# Mutating an antibody Fv against the Rpn6 N-terminal domain

The target was a 26S proteasome regulatory subunit Rpn6 N-terminal domain-containing protein from malvids.

Target sequence: MSSSYLPATTDSIAQALEASNRSDSISILYRVLDDPSSSPDALRIKEQAITNLSDYLREENRAQDLCNLLTVETLLFTDSQGKNCQNCQGNY

Starting heavy (HC) and light (LC) chains, each numbered sequentially: VH: EVQLVESGGGLVQPGGSLRLSCAASEFTIRRYGMSWVRQAPGKGLEWVSVIELLGNTYYADSVKGRFTISRDNSKNTLYLQMNSLRAEDTGVYYCARFLIIMLNYWGQGTLVTVSS VL: DIQMTQSPSSLSASVGDRVTITCQASQDIKRSLNWYQQKPGKAPKLLIFDADVLHTGVPSRFSASGSGTDFTFTISSLQPEDIATYYCHQNYDYPWTFGQGTRLEIK

Computed backbone of the complex, before any changes:
């Protein structure tokens, strides 16, 4: 039975960037974000995944989805750093 | 693997109240949005409510003012408080995990029957 | 509210057939459309998100396409285990809405 996530590693992000089409890349990127790890290395990889997904969402003018995605990034860094961050709409 | 287990359904008279619970395992509920979706007998899926990452809540018009979605991160549990229940609220209630743009994991549901 | 209209409402096909289900949104929802499978007596399962992206573990015989208002879901070679009701779902704007479902049976 396959895992619901892909470990957030350099190899995983490379798979997404080398994917032959948009759909395969997006699939991999969301699987990376679903990795339960909060290690510094995993968070760095997840930030790269968020950056790439943000580019896709911005190109499609999907402001609410982009806000949701950036809120995930804010929470991930808040959990690891204990700091407050502001989301794209100014809410906490 | 990710699991969501609903409980708290049952038979209740119109005007009554129920509180549904959804216990999550293998992931931290705090890191995701969570949603309730219901299905009347023999009918399709109807979205009920969502609680987003930062705690904002949204509801279908048919339940607004009567239902309250909430979660307890320390218990890794999602709740739906249902007040002023009506016959049309009868159905199976599923909880589902919301990952940014998708409801990617669902529980098996709990049945709510509103009948005299 | 955004209304989602599925066609057909029911469908009967043979093992190995190509099956196509359509979903139409009442307004432009970009690519914010998902497809779910619900087998009898079971919870829904996500198959496809973001209009055409397969969720992890979903067989490659499932595919989808579309953007804007017109969306298509395809099973390239129907298998017996694909007996289910299929739903499209938009999460572009609240309230989120589902299509009415397409019940798929094997002849």
């Amino acid at each position: 039975m396959s895992s619901s996530y892909l470990p957030a590693t350099t190899d995983s992000i490379a798979q997404a960037l080398e994917a032959s089409n948009r759909s395969d890349s997006i699939s991999i990127l969301y699987r990376v974000l679903d990795d339960p790890s909060s290690s510094p290395d995993a968070l760095r990889i997840k930030e790269q995944a968020i950056t790439n997904l943000s580019d896709y969402l911005r190109e499609e003018n999907r402001a609410q989805d982009l806000c949701n995605l950036l809120t995930v990034e804010t929470l991930l860094f808040t959990d690891s750093q204990g700091k407050n961050c502001q989301n794209c709409q100014g809410n906490y | 693997e990710v699991q969501l287990v609903e409980s708290g359904g049952g038979l209740v008279q119109p005007g009554g109240s129920l509180r549904l619970s959804c216990a999550a395992s293998e992931f931290t509920i705090r890191r995701y949005g969570m949603s309730w979706v219901r299905q009347a007998p023999g009918k399709g899926l109807e979205w009920v409510s969502v609680i987003e990452l930062l705690g904002n809540t949204y509801y279908a018009d048919s339940v607004k003012g009567r239902f309250t979605i909430s979660r307890d991160n320390s218990k890794n549990t999602l709740y739906l408080q249902m007040n002023s229940l009506r016959a049309e609220d009868t159905g199976v209630y599923y909880c589902a995990r919301f990952l940014i743009i998708m409801l990617n994991y669902w529980g098996q549901g709990t049945l709510v029957t509103v009948s005299s | 509210d955004i209304q989602m209209t599925q066609s057909p409402s029911s469908l009967s096909a043979s093992v190995g057939d190509r099956v196509t289900i359509t979903c139409q949104a009442s307004q432009d929802i970009k690519r914010s459309l998902n497809w779910y499978q619900q087998k009898p007596g079971k919870a829904p399962k996500l198959l496809i998100f973001d209009a055409d992206v397969l969720h992890t573990g979903v067989p490659s015989r499932f595919s989808a396409s579309g953007s804007g208002t017109d969306f298509t879901f395809t099973i390239s070679s129907l298998q017996p285990e694909d007996i289910a009701t299929y739903y499209c779902h938009q999460n572009y704007d609240y309230p989120w809405t589902f299509g009415q479902g397409t019940r798929l049976e094997i002849k």

All structures and binding outcomes here are computational estimates, and none has been measured.

## Around CDR-L2

The first candidate was LC D50->L, replacing an aspartate that formed salt bridges with target R22 and R62 while lying near target E60. The predicted interface was far less stable than that of the parent, the best design so far. No reliable binding mode emerged, probably because leucine cannot pair with the arginines.

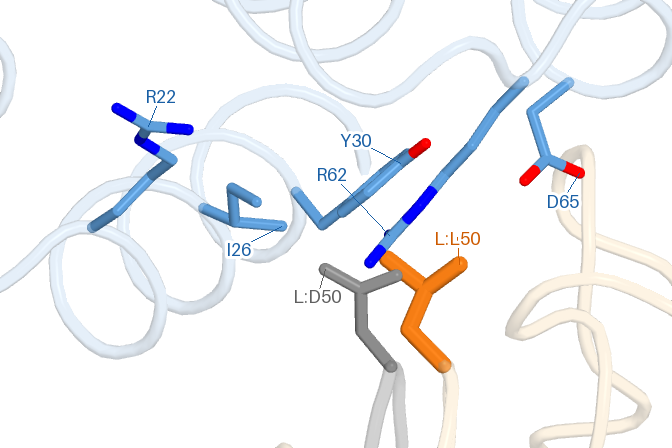
LC D50->L near target R22 and R62, with the old side chain gray, the new one orange and target residues blue. Each close-up shows one of several predicted models, with close polar atoms joined by dashes; the description keeps to bonds found in a majority of the models.

LC D50->S replaced the same aspartate with a small polar residue. This variant seemed, in the model, to bind far more weakly than the parent, again without a dependable placement. Polarity alone apparently could not substitute for negative charge.

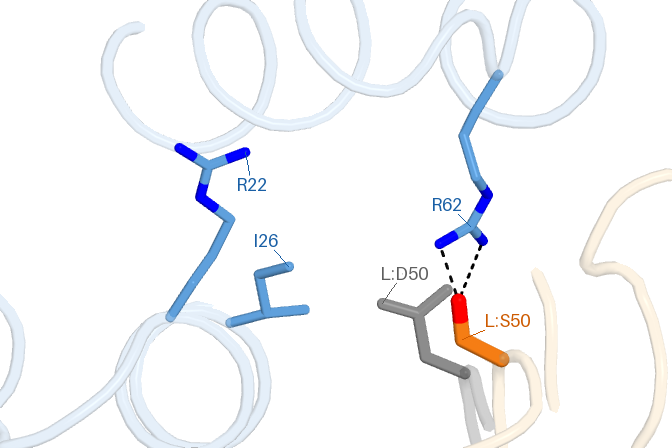
LC D50->S with target R22, I26 and R62.

Next came HC R97->Y, LC V53->T and LC N91->R together. HC R97 had a salt bridge with target D34, LC V53 lay against target S23, I26 and S27, and LC N91 grazed target D65. The prediction was a large loss in affinity, with no settled orientation. Losing the salt bridge was a plausible but unisolated cause.

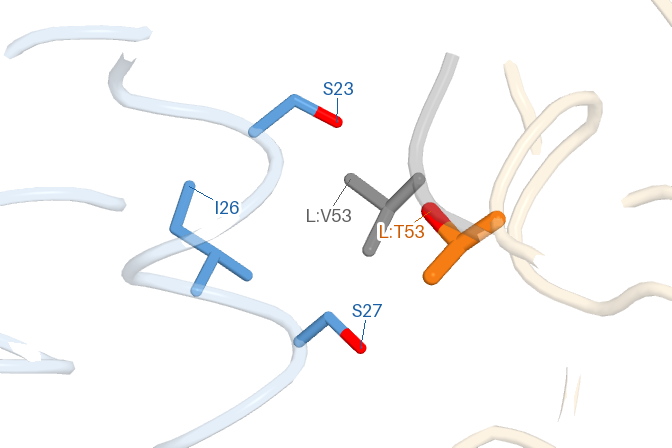
LC V53->T with target S23, I26 and S27.

LC S32->L, F49->P and L54->Y changed, respectively, a hydrogen-bond partner of target R62, a framework ring against target Y30, and a residue whose backbone bonded to target S27. Predicted affinity decreased sharply, and the complex was unresolved. Proline may have distorted the framework, though any of the three could have contributed.

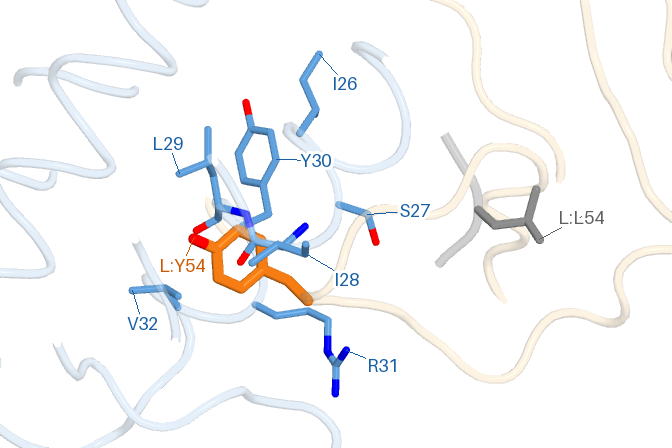
LC L54->Y overlaid on the parent's pose, near target S27, Y30 and R31.

## CDR-H2 and the CDR1 loops

HC E52->D shortened a side chain that only brushed target Q64 and N68. This form was computed to perform far worse than the parent and could not be placed reliably. Such faint contacts did not explain the drop.

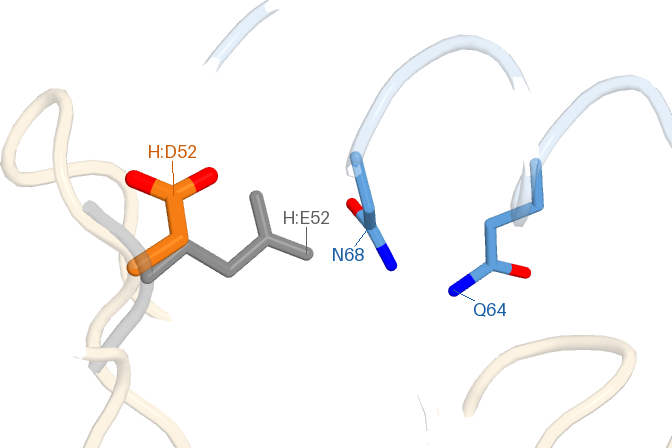
HC E52->D with target Q64 and N68.

HC R31->H and HC Y105->H were combined with LC D50->S. HC R31 had sat near the like-charged target K46, HC Y105 against target S4, and LC D50 by target R22 and R62. The trio was predicted to reduce affinity greatly, leaving no credible complex. LC D50->S had done that alone, so the histidines could not be judged.

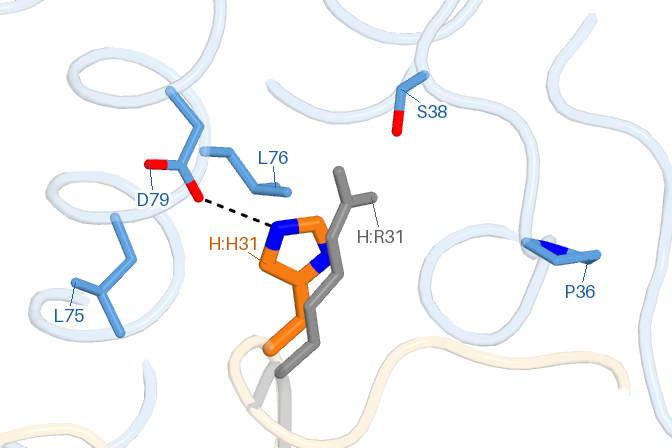
HC R31->H near target S38, L76 and D79.

LC K30->D reversed a charge in marginal contact with target E60 and R62. The modelled interface was much less stable, and its geometry uncertain. Repulsion from target E60 was one possible reason.

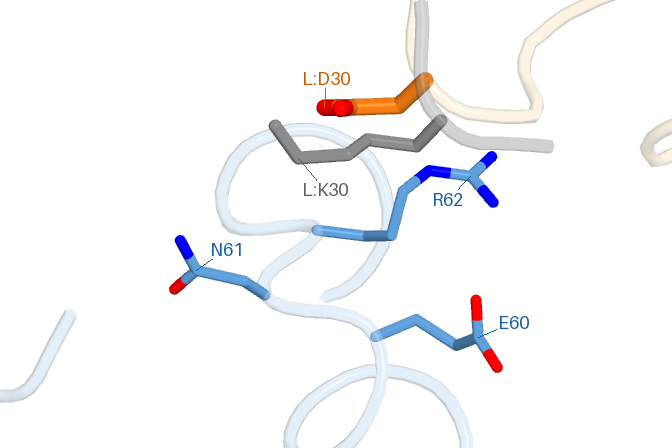
LC K30->D with target E60, N61 and R62.

HC L54->S removed a leucine resting on target T71 and Y92. The variant appeared, computationally, to bind about as strongly as the parent. Serine just reached target T71, and HC L99 lost contact with target D34, so that packing seemed dispensable. The starting design remained the parent.

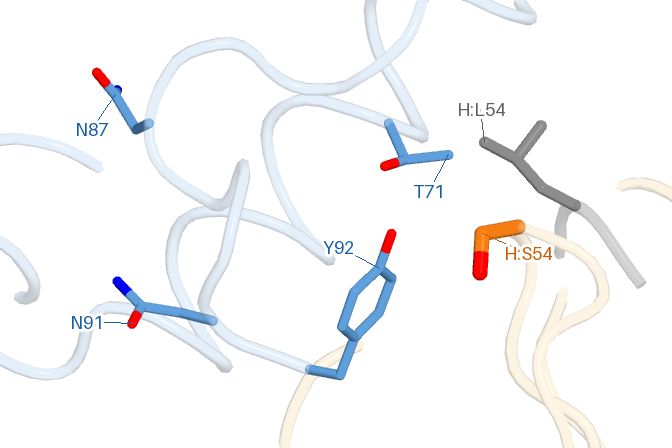
HC L54->S near target T71 and Y92.

## CDR-L3, CDR-L2 and CDR-H3

LC N91->P replaced the asparagine that skimmed target D65. This gave a predicted gain in affinity and became the parent. Proline made no lasting target contact. Elsewhere, HC R31 moved away from target K46 and HC L54 reached target N84, while hydrogen bonds from HC I100 to target N68 and LC S32 to target R62 disappeared. The benefit was probably indirect, perhaps from a stiffer loop.

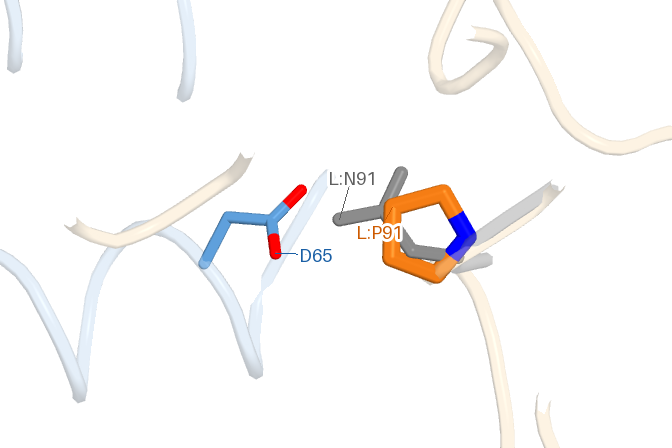
LC N91->P with target D65.

LC T56->L changed a threonine that hydrogen-bonded to target R31 and the target S3 backbone, and lay against target S4 and R31. Computed affinity decreased. Leucine kept the packing but lost the hydrogen bonds, suggesting that the hydroxyl mattered. HC R31 also returned toward target K46, and HC R30 paired with target D79.

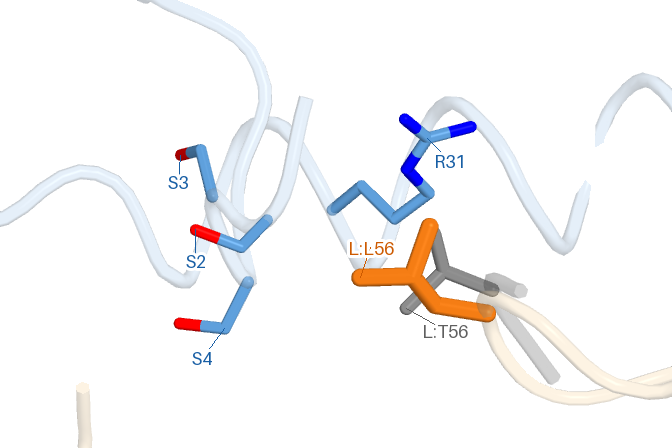
LC T56->L with target S2, S3, S4 and R31.

HC I100->W enlarged a residue nestled against target Y30, L69 and V72. This form was predicted to perform far worse than the parent, with no convincing docked arrangement. Tryptophan was probably too large for this hydrophobic site.

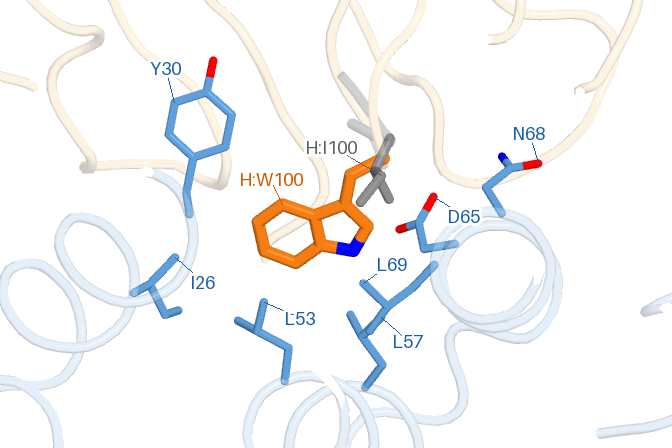
HC I100->W near target Y30, N68 and L69.

The next candidate combined HC R31->I, HC I100->V and LC Y92->L. In the parent, HC R31 hydrogen-bonded to target S38, HC I100 touched target Y30, L69 and V72, and LC Y92 had no consistent partner. The set was predicted to enhance affinity, and all three were carried forward.

HC I31 now lay on target V72 and L76, HC V100 retained target Y30 and L69, and LC L92 grazed target D65. HC R30 and LC K30 gained hydrogen bonds to the backbones of target L75 and N61, respectively. Putting isoleucine on a greasy surface made chemical sense, but no mutation could be credited individually.

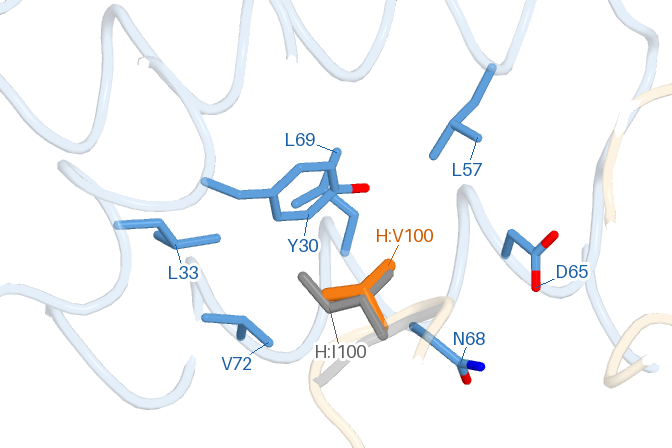
HC I100->V near target Y30, L69 and V72.

## The CDR1 loops and the surface around target Y30

LC K30->T shortened the lysine now bonded to the target N61 backbone and resting on target R62. The computed interface was far less stable. Threonine scarcely reached target R62, and packing by LC R31, HC R30 and HC I31 thinned. Together with the aspartate result, this suggested that lysine's length, charge or both mattered.

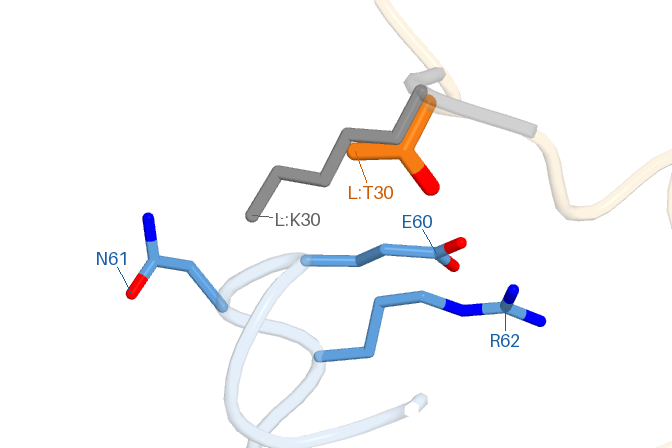
LC K30->T with target E60, N61 and R62.

HC R30->H replaced an arginine that lay on target L75 and bonded to its backbone. Predicted binding seemed about as strong as the parent's, which was retained. Histidine only brushed target L75, and HC I31 lost target V72 and L76, suggesting a forgiving edge of the interface.

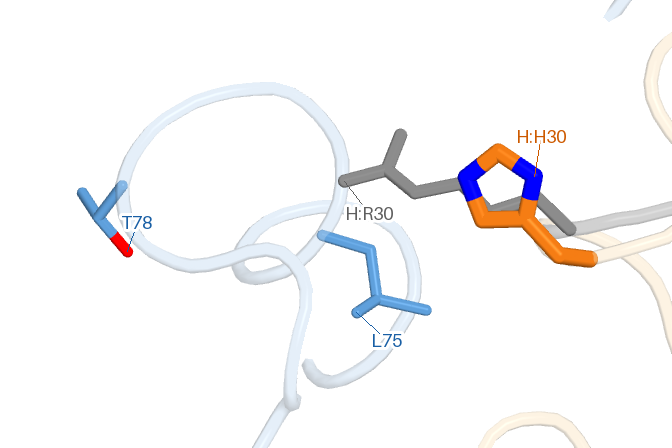
HC R30->H with target L75 and T78.

HC V100->N, LC S32->R and LC T56->V came together. HC V100 had touched target Y30 and L69, LC S32 had grazed target R62, and LC T56 had bonded to target S3 and R31. The calculation gave a large loss in affinity and no trustworthy complex. Burying a polar group, crowding like charges and deleting a hydroxyl were all possible causes.

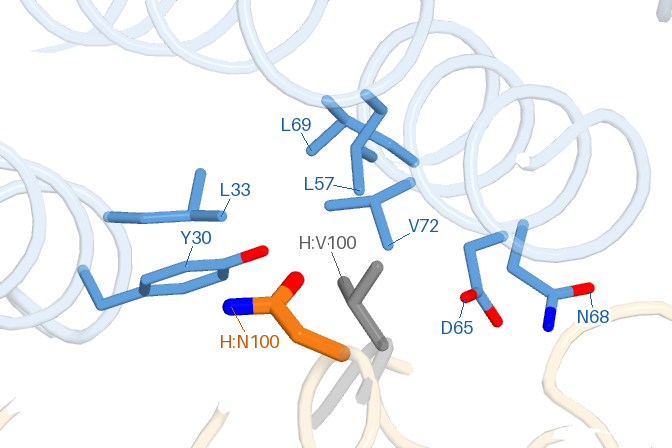
HC V100->N overlaid on the parent's pose, near target Y30, L69 and V72.

LC F49->V removed the framework ring lying against target I26 and Y30. Modelled affinity fell steeply. Valine made no persistent target contact, and LC D50 lost its salt bridge with target R22, although HC Y105 gained a hydrogen bond to target S4. The ring probably both covered the target helix and supported its charged neighbor.

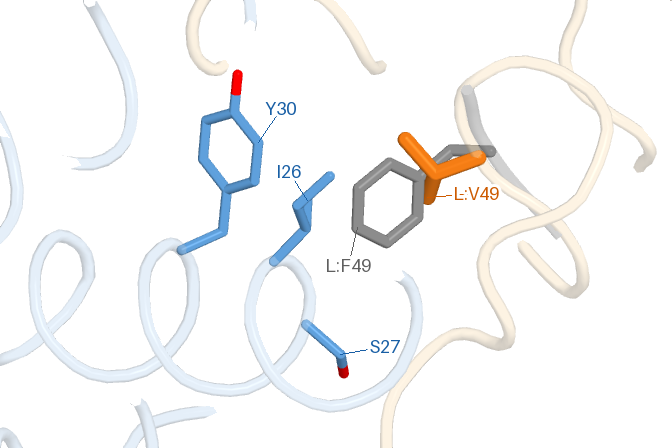
LC F49->V with target I26, S27 and Y30.

HC R30->K again changed the arginine on target L75. This form was predicted to perform on a par with the parent and was not adopted. Lysine instead formed a salt bridge with target D79, apparently an even trade.

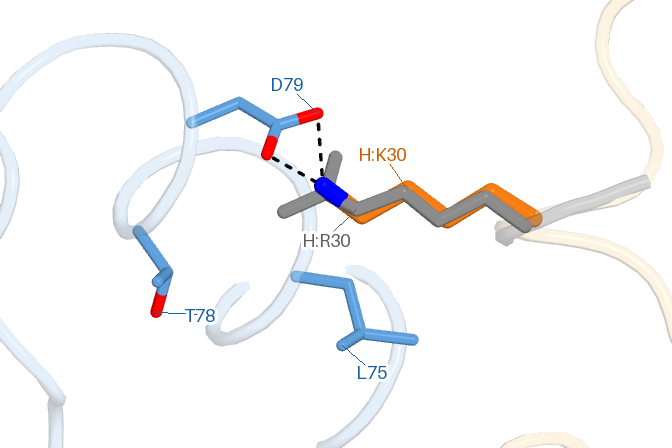
HC R30->K with target L75, T78 and D79.

HC L99->F replaced a leucine touching target Y30 and D34. It was predicted to enhance affinity and was kept. Phenylalanine preserved those contacts and reached target L33, probably filling the space more fully. The HC V100 backbone also bonded to target N68, and HC I31 shifted from target V72 to L75.

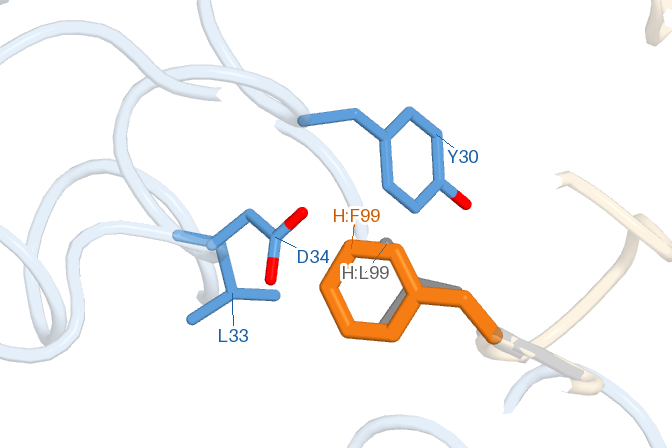
HC L99->F with target Y30, L33 and D34.

## The interface as a whole

That candidate was the best overall, carrying HC R31->I, L99->F and I100->V with LC N91->P and Y92->L. Its predicted binding was far better than the starting design's, with a confidently modelled interface.

Final sequences: VH: EVQLVESGGGLVQPGGSLRLSCAASEFTIRIYGMSWVRQAPGKGLEWVSVIELLGNTYYADSVKGRFTISRDNSKNTLYLQMNSLRAEDTGVYYCARFFVIMLNYWGQGTLVTVSS VL: DIQMTQSPSSLSASVGDRVTITCQASQDIKRSLNWYQQKPGKAPKLLIFDADVLHTGVPSRFSASGSGTDFTFTISSLQPEDIATYYCHQPLDYPWTFGQGTRLEIK

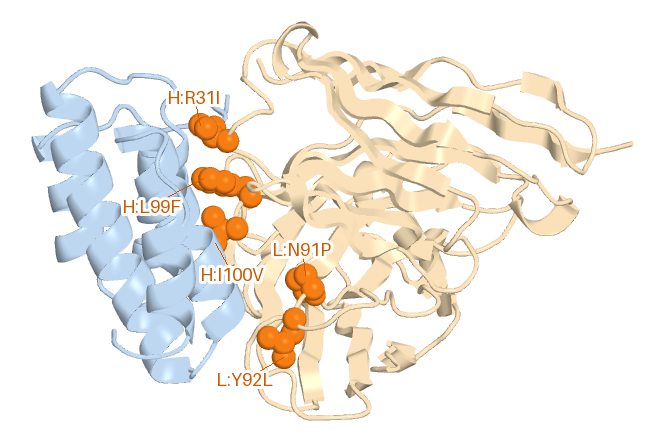
The final complex, with the target pale blue, the binder pale orange and mutated side chains as orange spheres.

The predictions favored a close-fitting hydrophobic center around target Y30: phenylalanine at HC 99 and LC 49, and valine or isoleucine at HC 100, flanked by HC I101 and M102. Around it, they favored aspartate at LC 50 for target R22 and R62, lysine at LC 30, and threonine's hydroxyl at LC 56. Proline helped at LC 91, and HC E52 was best left alone. HC R97's salt bridge with target D34 and HC I31's packing also featured, though neither position was tested alone. HC 30 and HC 54 tolerated the changes tried.

The predictions argued against neutralizing LC 50, shortening LC 30, shrinking LC 49, losing the hydrogen bonds at LC 56, or crowding HC 100 with tryptophan.